The target is a DOMON-like domain-containing protein from Caulobacteraceae.

Target sequence: MRLARLMPHPETSSPFVDEIEVQLDRDGLLLWLRYTVGGDPSAIAWPAPASPGRADDLWRHTCFEVFVATGDGYVEYNLSPSGRWASYRFDGPRMGMRAADEVAAVLGMDGAFDQSALEARIELPPGARRLGLSCVIEDRNGAFSYWALAHPSAKPDFHHPDSFLLELP

Starting minibinder sequence: VRYFDYDGLRTARELKAKLLEMFAIIMGNKEAAPIIAEGMDSEEEREEYLQDFEAFQKQLRKEYREVKRMFYAAAAEELAQQ

Backbone model:
């Protein structure tokens, strides 16, 4: 079990999101994740439940993301509160994007008055060791905040390899 | 600035009672705030009030989470000692 905290990008803040933590547990090529968003969940725009499955453009709304470094690039996973997900393979930062073979499952959402959490499982590429963790939070006013392990650029950039700071055992 | 007083609380029972108190206050504030804002004379006053309110609630939620961590630690220790 690993625990990581996401930091908001300095130029994006939210009065409704206090902290974001990610719990991780690896079993072979399977990675279990739980993103916990502390704050006022009633002020966050949560995508409505949809048919489970792969979909594009999930990042346009509240969405949780994992980046897994590979020898040649990385795999990006998008995990939506709707139950939809995506995975993409890249040869470098936003280069050579195509659907990845690795799948994911959004297992569910739970919450309390002071927090909401997304639980998911992803299939890791072979040799996975170094991860980026991030999320996009849309609030009830349509404002976005961007959260990641690190923000090496002046604008939010989750694809920046200097943000891939979490090492799996 | 910290708003709740919990420095002397040690047992799971004491900390749970504090959490219930904090919950009632945080939720009561949340229920009252839109009513108070509706009574403001201008949109600018309403927006300023709501910004101050959200900053205040953010601090209260931070304190709530701190006491929640203290409660789980105390409960686990007491269970181990039975």
């Amino acid at each position: 079990m690993r625990l990581a905290r996401l930091m908001p990008h300095p130029e994006t803040s939210s009065p409704f999101v206090d902290e974001i933590e990610v719990q991780l547990d690896r079993d072979g090529l399977l990675l279990w994740l739980r993103y916990t968003v502390g704050g006022d969940p009633s002020a966050i725009a949560w995508p409505a439940p949809a048919s489970p499955g792969r979909a594009d453009d999930l990042w346009r709304h509240t969405c949780f993301e994992v980046f897994v470094a590979t020898g040649d690039g990385y795999v990006e996973y998008n995990l939506s509160p709707s139950g939809r997900w995506a995975s993409y393979r890249f040869d470098g930062p936003r280069m050579g994007m195509r659907a990845a073979d690795e799948v994911a499952a959004v297992l569910g959402m739970d919450g309390a008055f002071d927090q909401s959490a997304l639980e998911a499982r992803i299939e890791l590429p072979p040799g996975a060791r170094r991860l980026g963790l991030s999320c996009v939070i849309e609030d009830r006013n349509g404002a976005f905040s961007y959260w990641a392990l690190a923000h090496p650029s002046a604008k939010p950039d989750f694809h920046h390899p200097d943000s891939f700071l979490l090492e799996l055992p | 600035v910290r708003y709740f007083d919990y420095d002397g609380l040690r047992t799971a029972r004491e900390l749970k009672a504090k959490l219930l108190e904090m919950f009632a206050i945080i939720m009561g504030n949340k229920e009252a705030a839109p009513i108070i804002a509706e009574g403001m004379d201008s949109e600018e006053e309403r927006e300023e009030y709501l910004q101050d309110f959200e900053a205040f609630q953010k601090q209260l939620r931070k304190e709530y989470r701190e006491v929640k961590r203290m409660f789980y630690a105390a409960a686990a220790e007491e269970l181990a000692q039975q």

All structures and binding effects described here are computed rather than measured, and may be mistaken.

The first design makes the substitution K58M in helix 2 of the starting binder. K58 lies against target D18, forms a salt bridge with it, and hydrogen bonds to the backbone of target S14 and V17. The variant is predicted to bind far more weakly, and the starting design remains the current lead. No reliable binding pose emerges. Methionine has roughly the reach of lysine but lacks its ammonium group, which suggests that the charge and hydrogen bonds matter more than length alone.

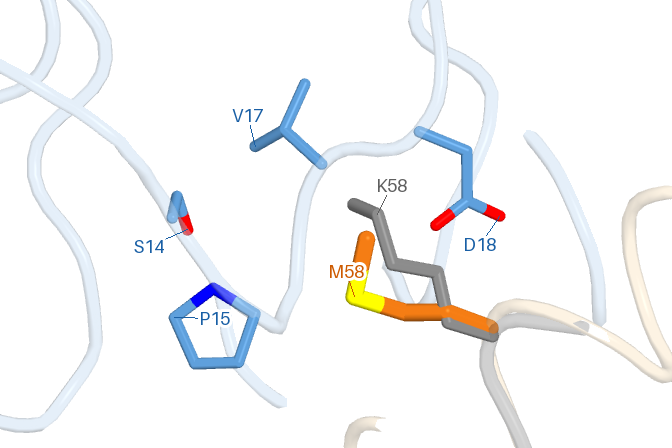
K58M overlaid on the starting pose, with the old side chain in gray, the new one in orange, and target S14, P15, V17 and D18 in blue. Each close-up shows one of several predicted models, with close polar atoms joined by dashes; the text counts only contacts that most of the models share.

E54I replaces a helix 2 glutamate that rests on target F16 and forms a salt bridge with target R140. Computed binding is essentially unchanged, and the substitution is not kept. I54 contacts target P15 as well as F16, but the salt bridge is gone, and binder K58 loses its hydrogen bond to S14 and its packing against D18. The added nonpolar contact may roughly offset these losses.

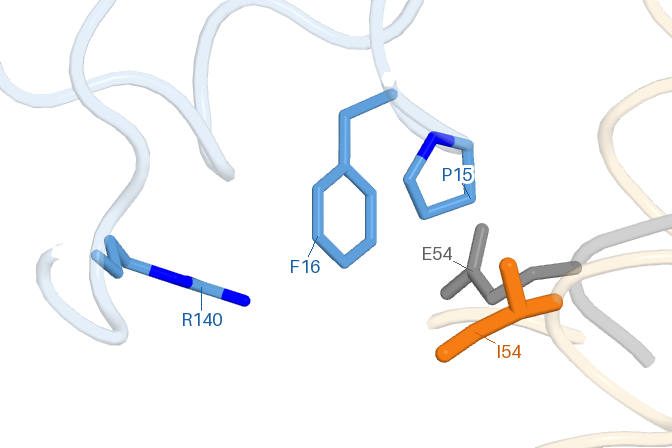
E54I beside target P15, F16 and R140.

R61P changes a helix 2 arginine that hydrogen bonds to the backbone of target P15, pairs with the charge of D18 and lies against G39. This design underperforms the current lead in silico by a wide margin, and cannot be placed on the target with confidence. Proline offers none of arginine's polar interactions and may also distort the helix, so either effect could be responsible.

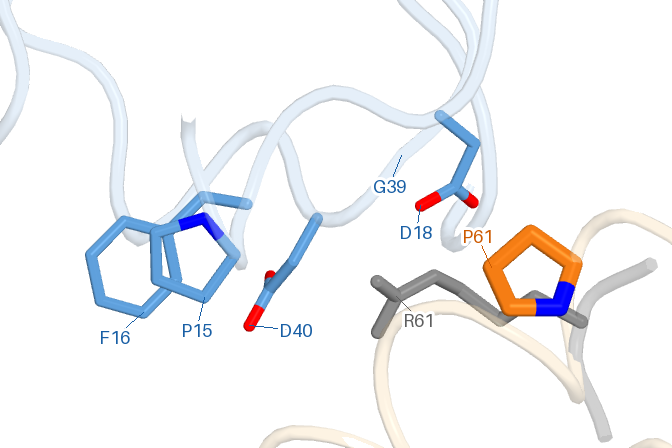
R61P superimposed on the lead's pose, with target P15, F16, D18, G39 and D40.

K58W puts tryptophan in place of the binder lysine that links target D18 to the backbone of S14 and V17. Computed binding goes down sharply, and the model finds no dependable arrangement of the complex. The bulky, neutral indole probably cannot stand in for a small cation among these backbone and carboxylate oxygens.

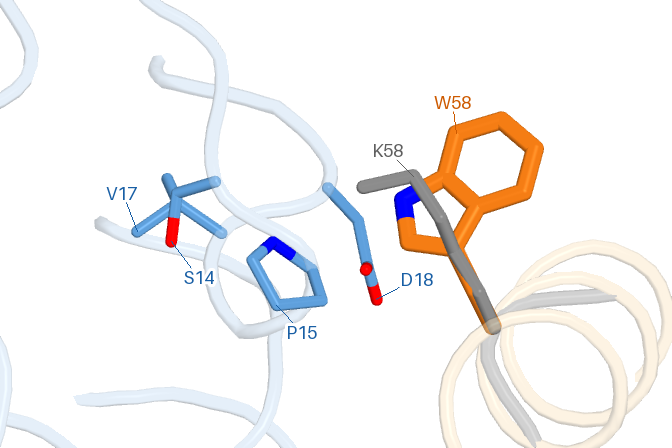
K58W laid onto the lead's pose near target S14, P15, V17 and D18.

In R61K, lysine replaces the binder arginine that contacts target P15, D18 and G39. The variant is expected to be a much weaker binder, and its position on the target is uncertain. Positive charge alone thus appears insufficient here. Arginine's longer side chain and flat guanidinium group may be needed to reach the P15 backbone and D18 at once.

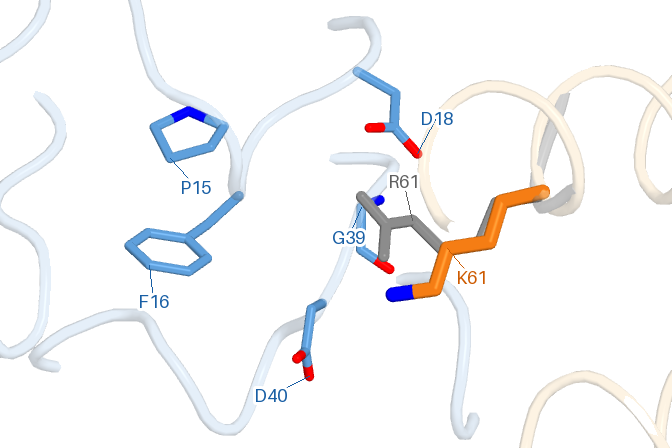
R61K in the lead's pose, alongside target P15, F16, D18, G39 and D40.

One turn farther along helix 2, R65Y replaces an arginine that lies against target D18 and E19 and forms salt bridges with them. The design is predicted to bind far more weakly than the current lead. Its pose is too uncertain to assign new contacts, but a neutral aromatic ring is likely a poor partner for this acidic patch.

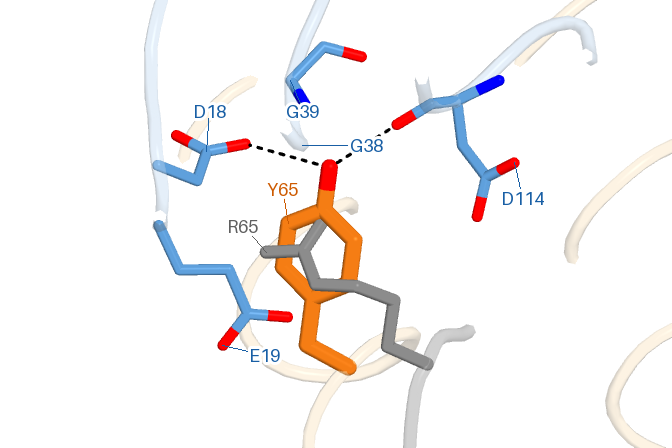
R65Y with target D18, E19, G38, G39 and D114.

K58A trims to a methyl group the binder side chain that reaches target S14, V17 and D18. A large drop in computed binding follows, with no well-defined complex. Since alanine is unlikely to crowd the site, the simplest explanation for all three variants at position 58 is the loss of lysine's charged, hydrogen-bonding tip.

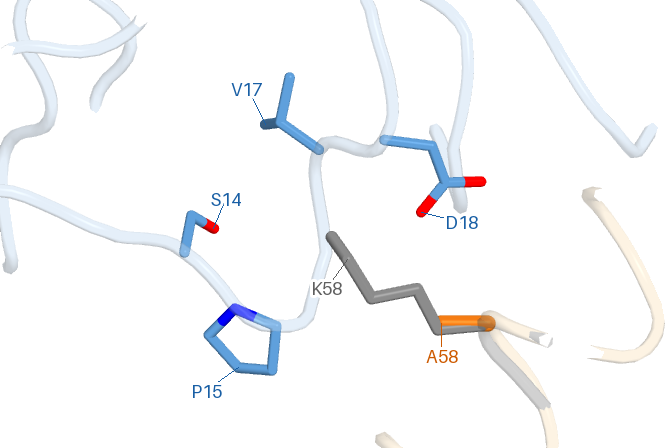
K58A overlaid on the lead's pose, with target S14, P15, V17 and D18.

R61Q places glutamine where the binder's arginine engages the target's P15 backbone, D18 and G39. In silico, the variant greatly underperforms the current lead and yields no trustworthy pose. Glutamine can donate hydrogen bonds, but it is shorter and uncharged, and presumably cannot span the same partners or make up for the D18 salt bridge.

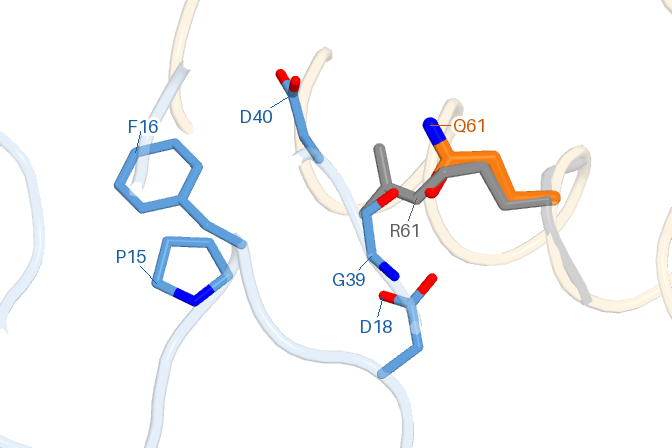
R61Q placed in the lead's pose among target P15, F16, D18, G39 and D40.

R65K exchanges the binder arginine paired with target D18 and E19 for lysine. Computed binding falls steeply, and the binding mode is unresolved. As at position 61, keeping the charge is not enough. The broad guanidinium group may engage the neighboring carboxylates in a geometry that lysine cannot match.

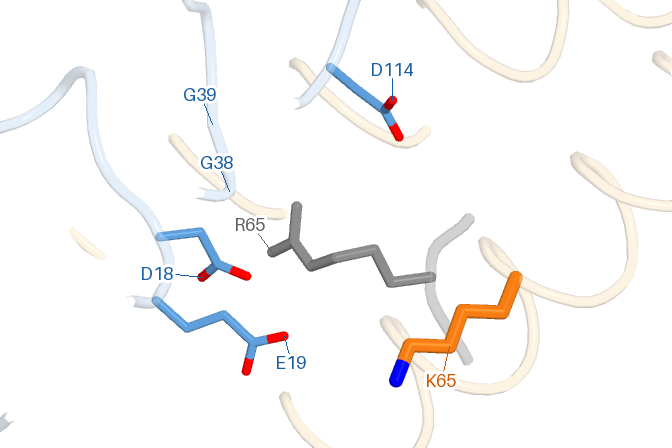
R65K near target D18, E19, G38, G39 and D114.

R61N introduces asparagine at the binder position that touches target P15, D18 and G39. This design is expected to be a far weaker binder than the current lead, and no credible pose is available to inspect. Asparagine is shorter still than glutamine, so the result fits a need for arginine's combination of reach, shape and charge.

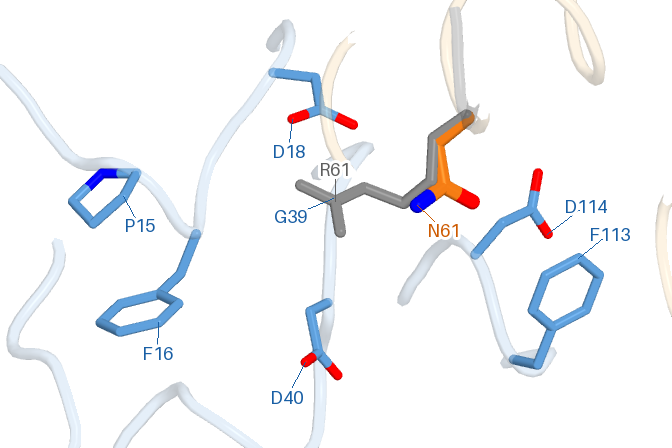
R61N superimposed on the lead's pose, with target P15, F16, D18, G39, D40, F113 and D114.

R65N substitutes asparagine for the binder arginine that bridges target D18 and E19. Predicted binding is much weaker, and the binder's placement is unreliable. A short, neutral amide probably leaves these acidic residues without a suitable partner. The starting design is still the current lead.

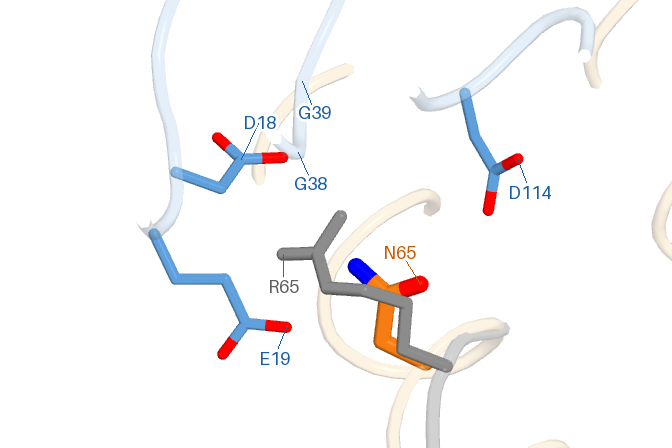
R65N shown with target D18, E19, G38, G39 and D114.

E31A alters a glutamate in binder helix 1 that has no consistent contact with the target. The design is predicted to bind more tightly and becomes the current lead, so E31A is carried forward. A31 makes no lasting contact either, although binder R61 gains a hydrogen bond to the backbone of target G39. Contacts at position 31 do not explain the gain. One possibility is that removing a negative charge eases the approach to an acidic surface, or frees the adjacent binder K30 to pair with target D40.

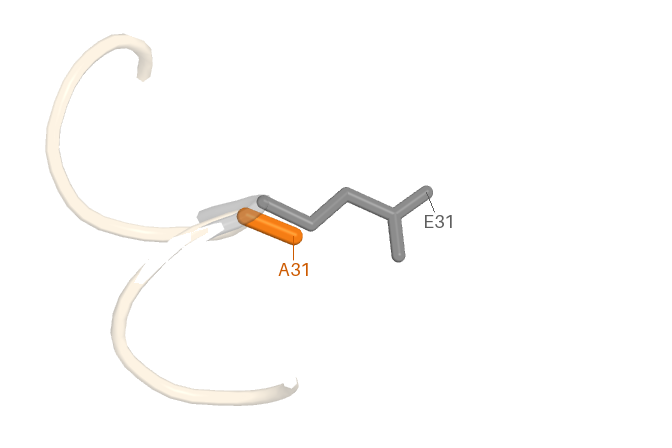
E31A, with no target residue close enough to be drawn.

On this background, K30G removes the helix 1 side chain that forms a salt bridge with target D40 and a hydrogen bond with target S42. Computed binding goes down markedly, and no convincing complex is obtained. Loss of these polar interactions is a likely cause, and the flexibility of glycine may also loosen the helix.

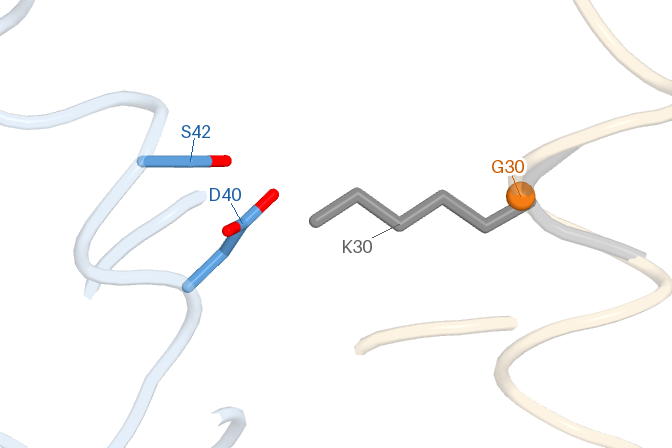
K30G laid onto the lead's pose beside target D40 and S42.

Y64W changes the helix 2 tyrosine that rests against target F113 and D114. The variant is predicted to bind much more weakly than the current lead, with a pose too doubtful to interpret. Although both residues are aromatic, the larger indole may not fit the space that tyrosine occupies. A role for the tyrosine hydroxyl cannot be excluded.

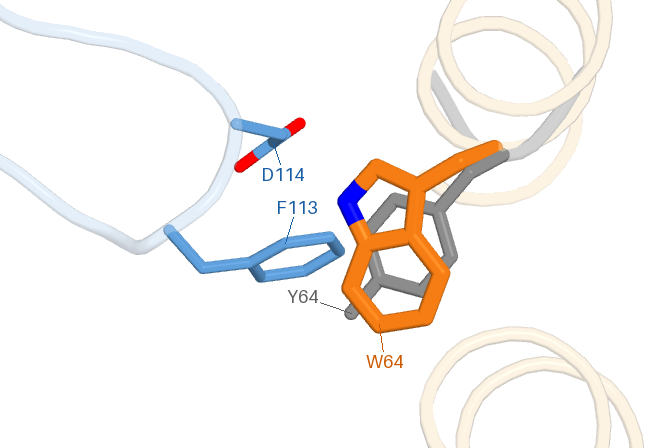
Y64W overlaid on the lead's pose next to target F113 and D114.

E54Y replaces a binder glutamate that, in the current lead, lies against target P15 and F16 and sits near the like charge of target D40. This design outperforms the lead in silico and takes its place, carrying E31A+E54Y. Y54 keeps the contacts with P15 and F16 and hydrogen bonds to target R140. Its ring plausibly suits the proline and phenylalanine surfaces while relieving repulsion from D40. Isoleucine also removed the charge, without benefit, so tyrosine's shape or hydroxyl may matter, although E54I was assessed without E31A.

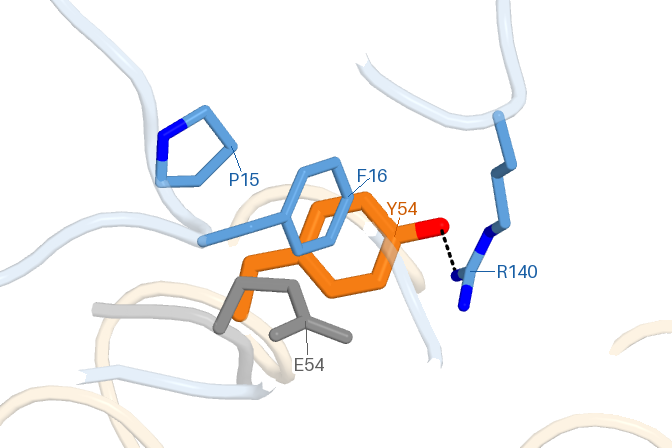
E54Y with target P15, F16 and R140.

R61D reverses the charge of the binder arginine, which at this stage hydrogen bonds to the target P15 backbone, forms a salt bridge with D18 and lies against G39 and D40. The variant is expected to be a far weaker binder, and the model cannot place it reliably. Aspartate would probably be repelled by D18 and D40, but the other substitutions at this position suggest that losing arginine is enough to account for the drop.

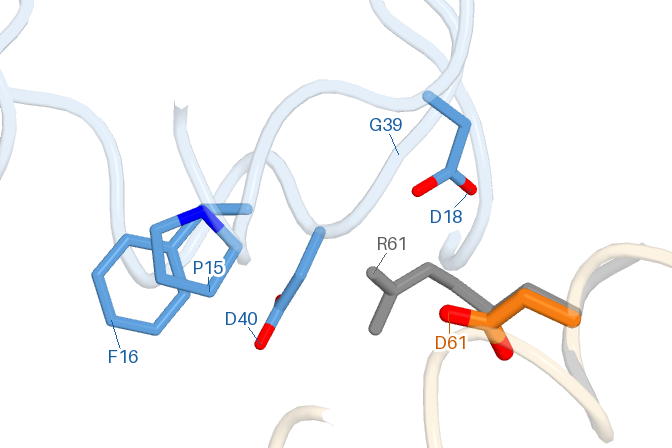
R61D in the lead's pose, with target P15, F16, D18, G39 and D40.

M27F puts phenylalanine in place of a helix 1 methionine that touches target F113. Computed binding goes down, and the current lead is retained. F27 has no persistent contact with the target, so no steady pairing of the aromatic rings results. Flexible methionine may adapt to the surface of F113 in a way that a rigid ring cannot.

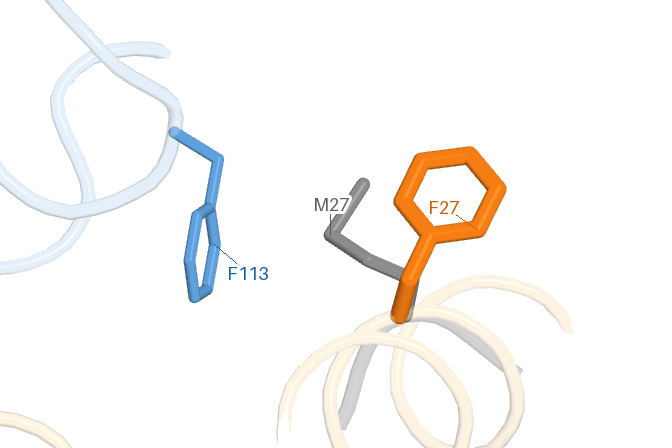
M27F shown with target F113.

F23E introduces glutamate at another helix 1 position, where phenylalanine lies against target F113. The design is predicted to bind more tightly than the current lead, and the substitution is kept. E23 still touches F113, presumably through its methylene groups, while binder K58 no longer packs against target D18 but keeps the salt bridge. These contacts offer no clear reason for the gain. The position may be partly exposed to solvent and better suited to a side chain with a polar end.

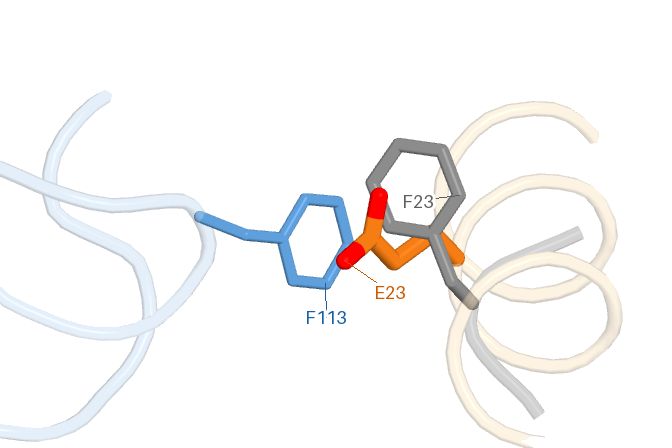
F23E shown with target F113.

The best design overall is E31A+E54Y+F23E, which is expected to be a much stronger binder than the starting design and has a confidently predicted interface.

Final minibinder sequence: VRYFDYDGLRTARELKAKLLEMEAIIMGNKAAAPIIAEGMDSEEEREEYLQDFYAFQKQLRKEYREVKRMFYAAAAEELAQQ

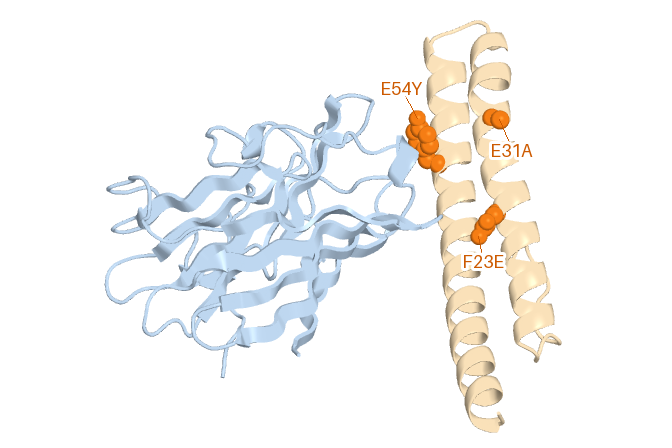
The final complex, with the target in pale blue, the binder in pale orange, and the side chains changed by F23E, E31A and E54Y as orange spheres.

The predictions favor a binder that presents precisely placed basic side chains to the target's acidic loops and strand. On helix 2, K58, R61 and R65 converge on target D18, with K58 and R61 also hydrogen bonding to the backbone of the S14 to V17 loop. Lysine is preferred at 58 and arginine at 61 and 65. Every replacement tried at these positions sharply lowers computed binding, even lysine for arginine. On helix 1, lysine is favored over glycine at 30, where it meets target D40 and S42. Binder K68 makes similar contacts with target D114 and Q115, although no substitution tests its importance.

The modelled packing centers on target F113, which is contacted by binder E23, I26, M27 and Y64, and on target P15 and F16, which are contacted by binder Y54. The predictions favor methionine over phenylalanine at 27, tyrosine over tryptophan at 64 and glutamate over phenylalanine at 23, so they argue against extra aromatic bulk around F113. Tyrosine is the preferred residue among those tried at 54, though its hydrogen bond to target R140 is absent from the final model, and alanine is preferred to glutamate at 31. Negative charge appears best avoided at binder positions 31, 54 and 61, but the predicted gain at 23 shows that this preference depends on position.